# A helical minibinder against a DUF4783 domain

A phenylalanine on the face of a β-sheet marked the site on the target, a DUF4783 domain-containing protein from Marinilabiliaceae. Around it lay a histidine, a tyrosine and several aliphatic and basic side chains, with an acidic tail at the end of the chain. All structures and outcomes described here were computed predictions, and none was measured.

Target sequence: MNIQRSTSISGKIVVALFLMLSTAGHAQFPSAIVQATNAADADELSKYFNSKIELVLPEKTGVCSDAQAKLVLNEFFKKNPVTSFRVIHQGIRESSSFAIGKYQSGSTNYRFYFLTKNKDSKTYIHQLRIERQDD

The 80-residue starting binder: SEELEDEVAEILAKELKKLGPKALYNVLKALFKLAFKSISSEVSDSIFAILNRLIAKMAPHFEDQEELEDIVYDAFMAAQ

Modelled complex:
Amino acid sequence: MNIQRSTSISGKIVVALFLMLSTAGHAQFPSAIVQATNAADADELSKYFNSKIELVLPEKTGVCSDAQAKLVLNEFFKKNPVTSFRVIHQGIRESSSFAIGKYQSGSTNYRFYFLTKNKDSKTYIHQLRIERQDD
Amino acid sequence: SEELEDEVAEILAKELKKLGPKALYNVLKALFKLAFKSISSEVSDSIFAILNRLIAKMAPHFEDQEELEDIVYDAFMAAQ
């Protein structure tokens, strides 16, 4: 009785610790970035731009200021209105992360590639790459 | 197949633990390049699954997790 009661308490603690360890490792790509992209909202997305951001689009590649990147991305969103956006792959780490999303604009599909760094508990986009998928 | 992706990642991790951080960087860079250039979403998905599994298998080998994260970041950037 006492052994089973003690084992039961220890088992619950172990399961709880295991669940906490499992969830503690489940960092997600920032929902604010996903929501801004799904809204095709360059103003909102630009809040997460690093001061110098590498922007890679089918027609233009270069290192931009955050203000320049906002302008270019806004033009992309106007020309390619969002139908849906979702993250399909991510590699989330404490200081840096990557995420790949599928951006659908009508019948045209794009892949968005995000490379981010965390600094002082804030997430910054260092590269945003957009490639057209001709499927 | 998850089993195949894990097996590939395990083989790569075993060899890369012997070869060191420069080799890891070069392999990650090559895998990112293949994923970025893939026109098939199924192939790209498999490559990213292998990437994530490989990174996870390498993590215990690194005392400084920021070193591993920097290698991954640099490989991603260089795969352009």

At the start, binder Phe32, Phe48 and Phe76 gathered around target Phe98, and binder Asp45 formed a salt bridge with target Arg111. Each variant was made from the current lead, the best design up to that point, and compared with it.

## 1. Glu42Lys

Glu42Lys, in binder helix 3, ranked far higher than the start and became the current lead. The glutamate had made no steady target contact, and the lysine only grazed target Asp135. Elsewhere, binder Phe76 gained contact with target Tyr113, and binder Met77 with target His126 and Gln127. Reversing the charge probably suited the nearby acidic tail.

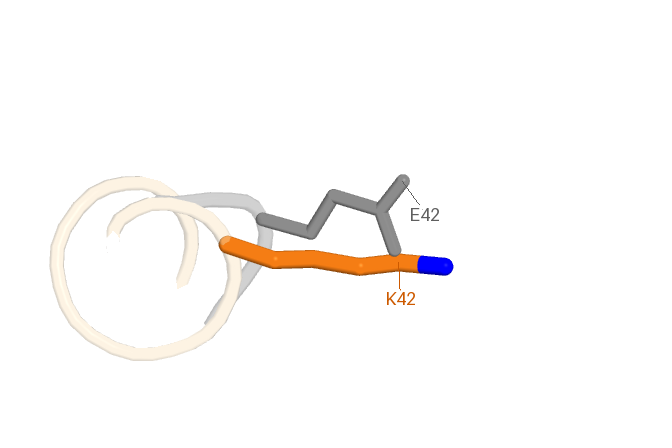
Glu42Lys, with the old side chain gray and the new one orange; target residues, blue in the close-ups, are too distant to appear here. Each close-up shows one of several predicted models, with close polar atoms joined by dashes; the text follows the consensus of the predictions, so the two can differ.

## 2. Ile55Ala

The Ile55Ala variant came out far behind in the prediction. The isoleucine, in helix 3, had rested against target Phe98, whereas alanine made no lasting contact. The binder shifted, losing interactions that included a hydrogen bond from its Ser41 to target Asp135. The larger hydrophobic side chain may have helped seat the helices on the sheet.

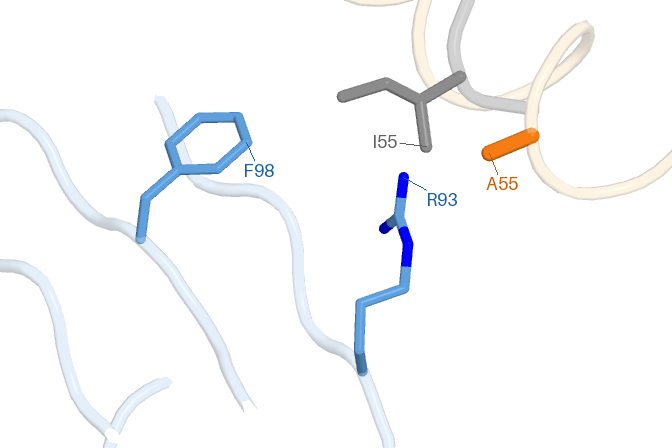
Ile55Ala with target Arg93 and Phe98.

## 3. Lys42Gly

With Lys42Gly, the design ranked far lower. The lysine had only brushed target Asp135, yet the glycine variant could not be placed reliably on the target. Glycine removed the positive charge and tends to loosen helices, and either effect could have contributed. Lys42 was retained.

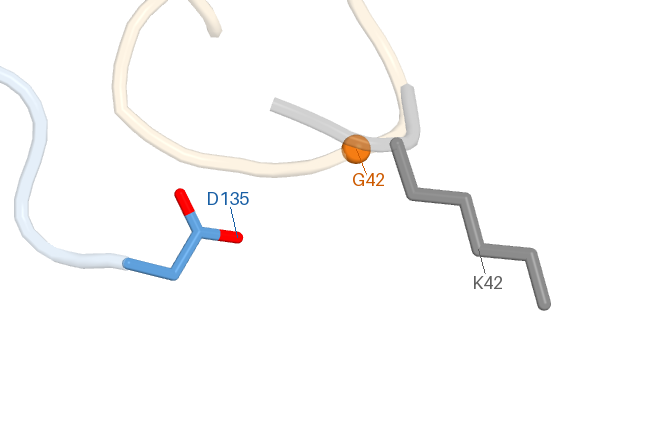
Lys42Gly laid onto the earlier design's pose, with target Asp135.

## 4. Ser40Asp

Ser40Asp, in the binder loop before helix 3, fell far behind the current lead in the prediction. The serine had lightly touched target Gln133 and Asp135, and its replacement left no dependable binding arrangement. Repulsion between the new carboxylate and the acidic tail was a plausible cause.

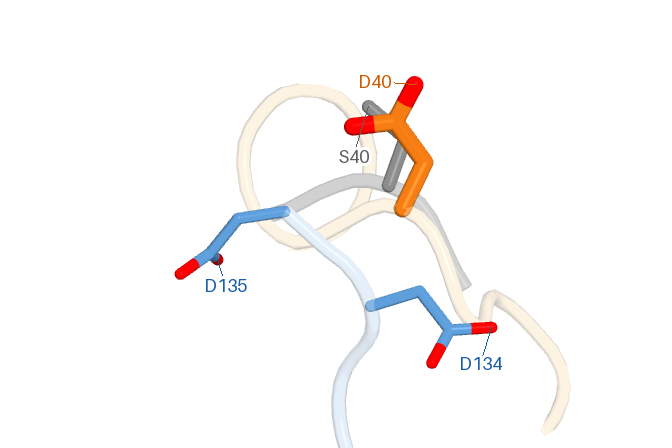
Ser40Asp with target Asp134 and Asp135.

## 5. Ser41Leu

At the beginning of helix 3, Ser41Leu ranked far lower. The serine had hydrogen-bonded to target Asp135 through both its backbone and its side chain. With leucine, the binder's position became uncertain, perhaps because a bulky side chain without a hydroxyl could not preserve that close polar fit.

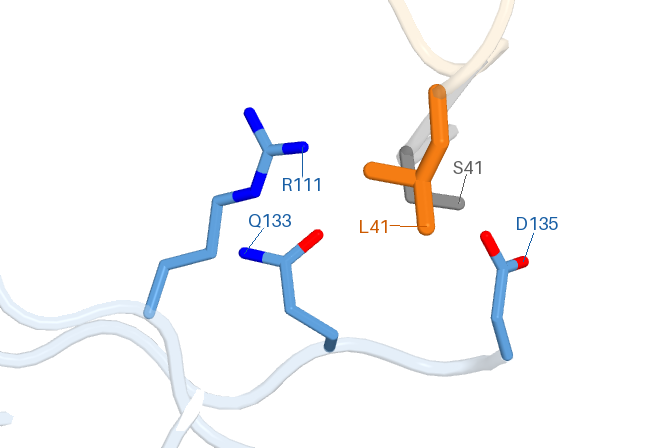
Ser41Leu with target Arg111, Gln133 and Asp135.

## 6. Asp45Asn and Glu69Ser

Asp45Asn in helix 3, paired with Glu69Ser in helix 4, came out behind in the prediction. Binder Asn45 lost the aspartate's contact with target His89 and replaced its salt bridge to target Arg111 with a hydrogen bond. Binder Ser69 still bonded to target Ser95 and Ser96, but gave up the glutamate's salt bridge to target Arg93 and its bonds to the adjoining backbone. Either lost charge might have mattered.

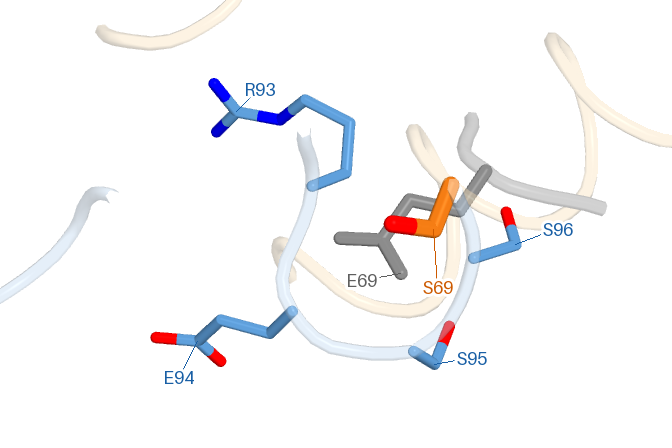
Glu69Ser with target Arg93, Glu94, Ser95 and Ser96.

## 7. Asp45Asn

On its own, Asp45Asn ranked far lower than the current lead. The aspartate had engaged target His89 and Arg111, while the variant yielded no trustworthy complex. Because asparagine is similar in size but neutral, the result pointed to a need for negative charge beside Arg111. The contacts did not explain why the setback had been milder alongside Glu69Ser.

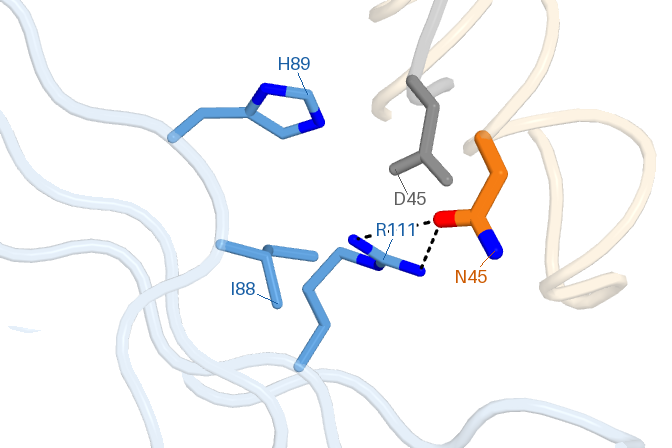
Asp45Asn with target Ile88, His89 and Arg111.

## 8. Phe36Met

The helix 2 change Phe36Met ranked lower. Phenylalanine had lain against target Tyr113 and Arg129, and methionine kept only Tyr113. The binder moved, rearranging its hydrogen bonds to target Asp135 and separating its Asp45 from target His89. A flexible chain may have matched the tyrosine less well than a flat aromatic ring.

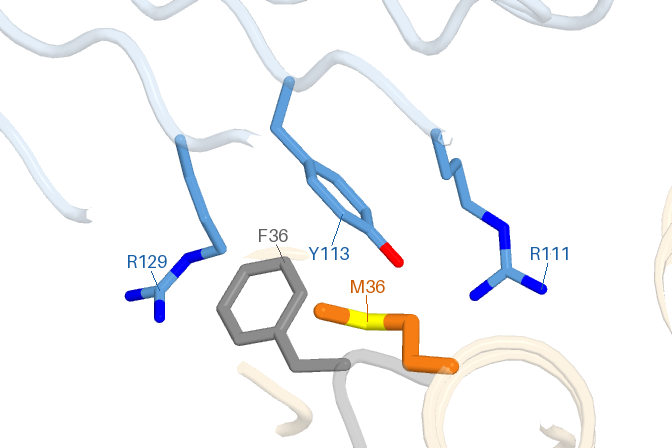
Phe36Met with target Arg111, Tyr113 and Arg129.

## 9. Phe36Leu and Ile39Val

Together, Phe36Leu and Ile39Val came out far behind in the prediction. Binder Phe36 had met target Tyr113 and Arg129, while Ile39, in the binder loop, had only skimmed the tail. No reliable placement emerged with the smaller side chains. This fitted a preference for a ring at position 36, although the changes were not separated.

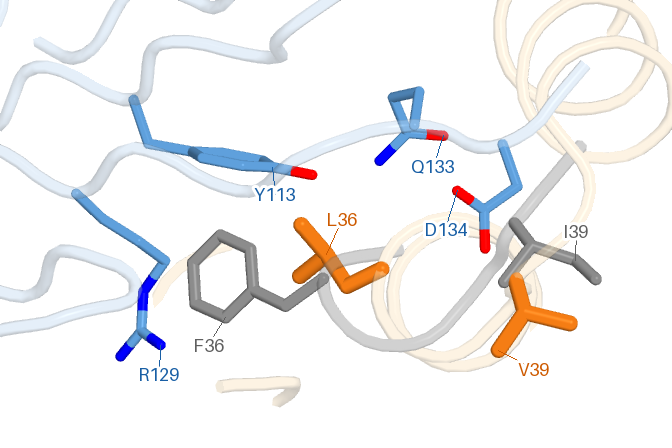
Phe36Leu and Ile39Val with target Tyr113, Arg129, Gln133 and Asp134.

## 10. Ile39Lys

Ile39Lys ranked higher and joined Lys42 in the current lead. Where isoleucine had made only glancing contact with the tail, lysine lay against target Asp134, and their backbones formed a hydrogen bond. The binder shifted, its Ser40 bonding to target Asp135 and its Ser41 meeting target Gln133. In exchange, binder Phe36 left target Arg129 and binder Asp45 left target His89. A closer fit to the tail, aided by complementary charge, apparently outweighed those losses.

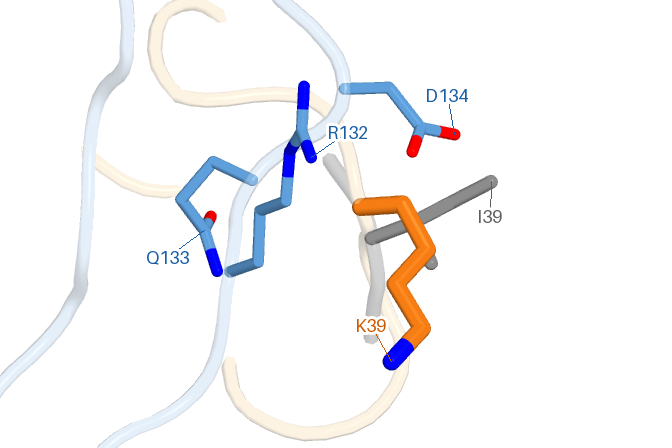
Ile39Lys with target Arg132, Gln133 and Asp134.

## 11. Tyr73Leu

In helix 4, Tyr73Leu put the design far behind in the prediction. The tyrosine had spanned target Arg93, Ser96, Ser97 and Leu115, and without it the binding geometry was unresolved. Leucine, shorter and entirely nonpolar, was probably a poor match for this broad, partly polar patch.

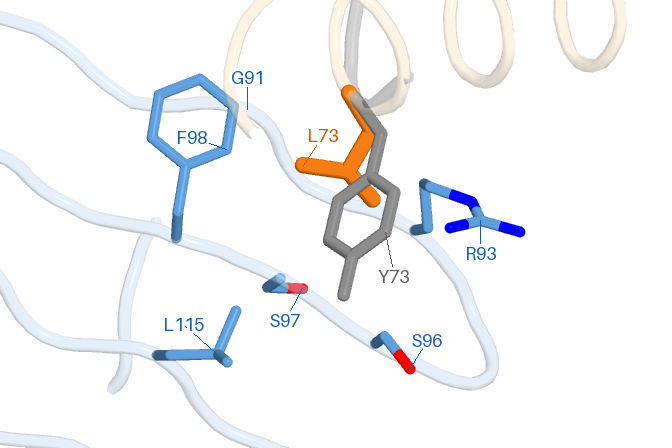
Tyr73Leu laid onto the earlier design's pose, with target Gly91, Arg93, Ser96, Ser97, Phe98 and Leu115.

## 12. Ser41Asp and His61Leu

The variant carrying Ser41Asp and His61Leu, at opposite ends of helix 3, ranked far lower. Binder Ser41 had contacted target Gln133 and bonded to Asp135, whereas binder His61 had no regular partner on the target. The new complex could not be modelled with confidence. Negative charge beside the tail was the likelier cause, but an effect of Leu61 could not be excluded.

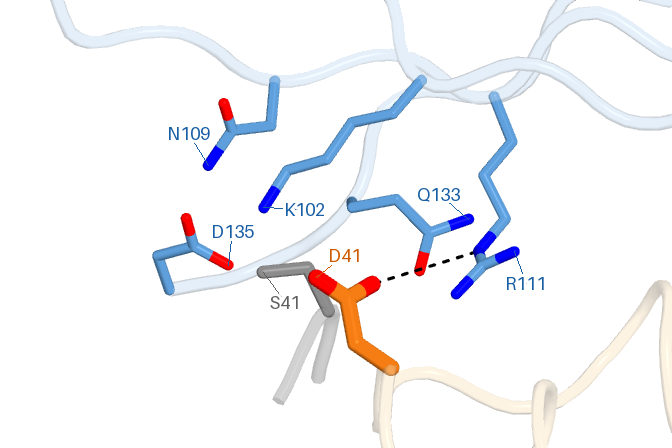
Ser41Asp with target Lys102, Asn109, Arg111, Gln133 and Asp135.

## 13. Phe48Tyr

Phe48Tyr came out ahead in the prediction and was carried forward. From the middle of helix 3, both rings sat against target Ile88, His89 and Ile100. The added hydroxyl may have suited the partly polar surroundings, but it formed no new hydrogen bond to the target, and the contacts left the gain unexplained.

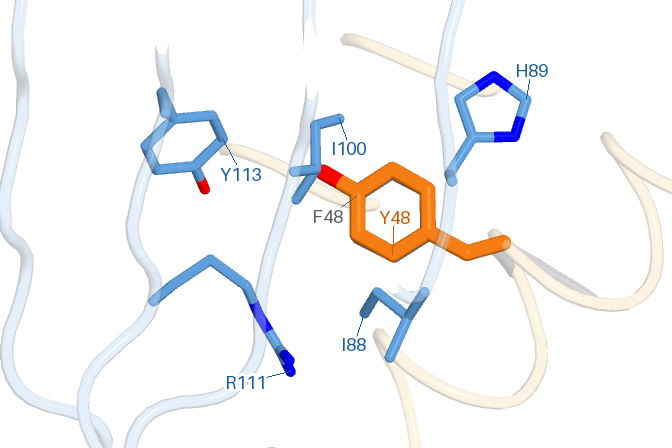
Phe48Tyr with target Ile88, His89, Ile100, Arg111 and Tyr113.

## 14. Leu51His and Val72Leu

Combining Leu51His in helix 3 with Val72Leu in helix 4 gave a variant that ranked higher, and both changes entered the current lead. Binder Leu51 had scarcely reached target His89, whereas histidine pressed against it and formed a hydrogen bond. The longer Leu72 kept valine's contact with target Phe98 and also extended to His89. Binder Glu69 gained a bond to the backbone of target Ile92. Fuller enclosure of His89 plausibly helped, though neither change could be credited alone.

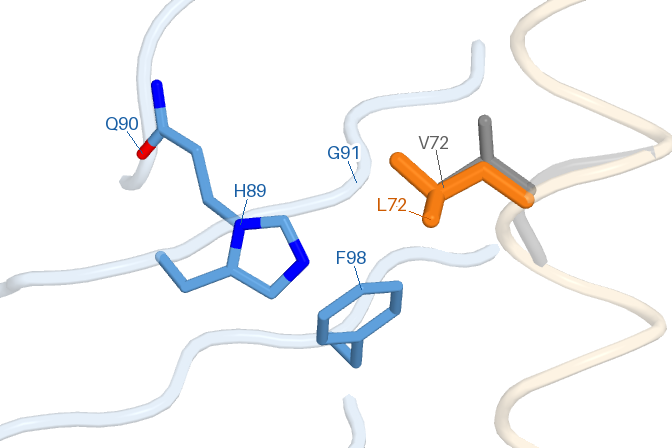
Val72Leu with target His89, Gln90, Gly91 and Phe98.

## 15. Phe32Trp

Phe32Trp, in helix 2, ranked far lower. Tryptophan preserved the packing against target His89 and Phe98 and even added a hydrogen bond to His89. However, binder Leu72 lost touch with His89, and binder Glu69 lost its bond to target Ile92. The larger ring may have crowded an already well-filled part of the interface.

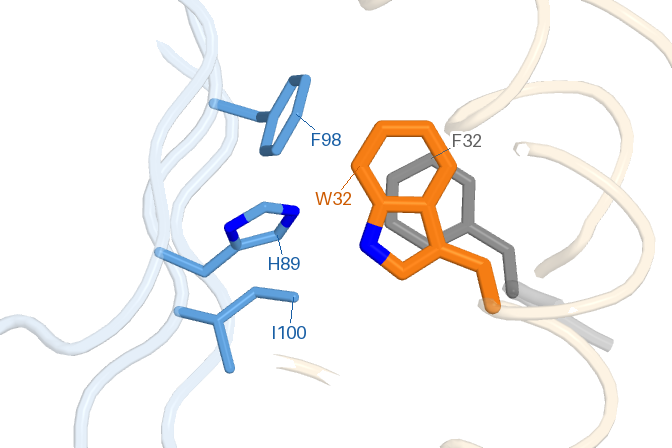
Phe32Trp with target His89, Phe98 and Ile100.

## 16. Glu69His and Leu72Pro

The helix 4 changes Glu69His and Leu72Pro came out far behind in the prediction. Binder His69 lacked the glutamate's bond to the backbone of target Ile92, and binder Pro72 retained target Phe98 but not His89. The binder moved, gaining contacts with target Arg93 while its Phe76 left target Ile100. Proline, which has no backbone amide hydrogen, may have distorted the helix, although its effect was not isolated.

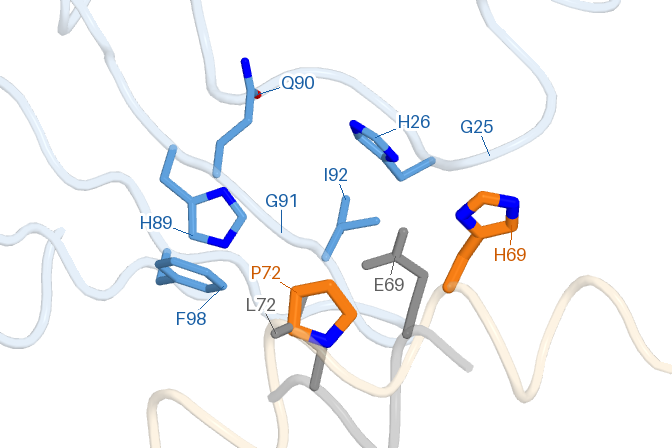
Leu72Pro and Glu69His with target residues including His26, His89, Ile92 and Phe98.

## 17. Tyr73Thr

Tyr73Thr ranked lower, leaving the current lead in place. Threonine touched target Arg93 and Phe98, but lost the tyrosine's packing against target Ser96, Ser97 and Leu115 and its hydrogen bond to Ser96. New contacts from binder Asp74 to target Arg93 and from binder Phe76 to target Tyr113 did not compensate. As with leucine, a smaller side chain seemed unable to cover the patch.

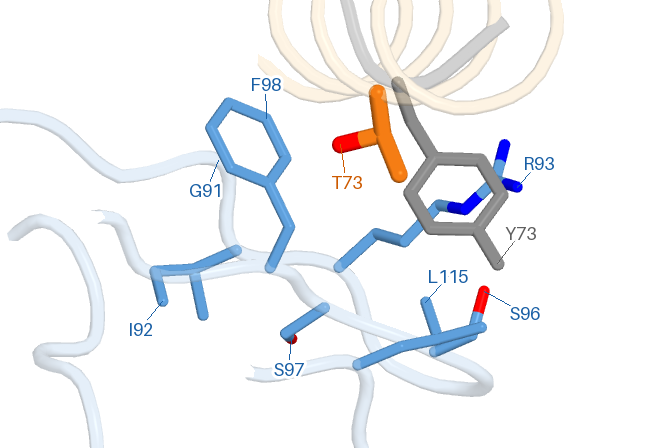
Tyr73Thr with target residues including Arg93, Ser96, Ser97, Phe98 and Leu115.

## The final design and the target's preferences

Variant 14 was the best overall and ranked far higher than the start. It carried Ile39Lys, Glu42Lys, Phe48Tyr, Leu51His and Val72Leu.

Final sequence: SEELEDEVAEILAKELKKLGPKALYNVLKALFKLAFKSKSSKVSDSIYAIHNRLIAKMAPHFEDQEELEDILYDAFMAAQ

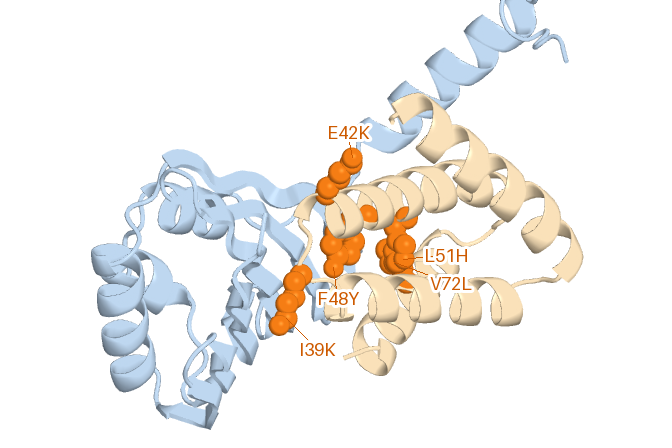
The final complex, with the target pale blue, the binder pale orange and the side chains that differ from the start as orange spheres.

Across the sheet, the predictions favored closely fitted aromatic and aliphatic side chains. Binder Phe32 and Leu72 covered target His89 and Phe98, joined by binder Tyr48 and His51 at the histidine and binder Phe76 at the phenylalanine. His51 and Leu72 were supported only as a pair. The predictions also preferred phenylalanine at binder position 36 against target Tyr113, tyrosine at 73 reaching from target Arg93 to Leu115, and the bulk of isoleucine at 55.

Around this core, the predictions favored complementary charge: an aspartate at binder position 45 facing target Lys102 and Arg111, and lysines at 39 and 42 near the acidic tail, with small, hydrogen-bonding serines between them. They disfavored acidic residues at binder positions 40 to 42, leucine at 41, a neutral amide at 45, smaller side chains at 36, 55 and 73, and tryptophan at 32. Variants that put glycine or proline into the interface helices also ranked far lower.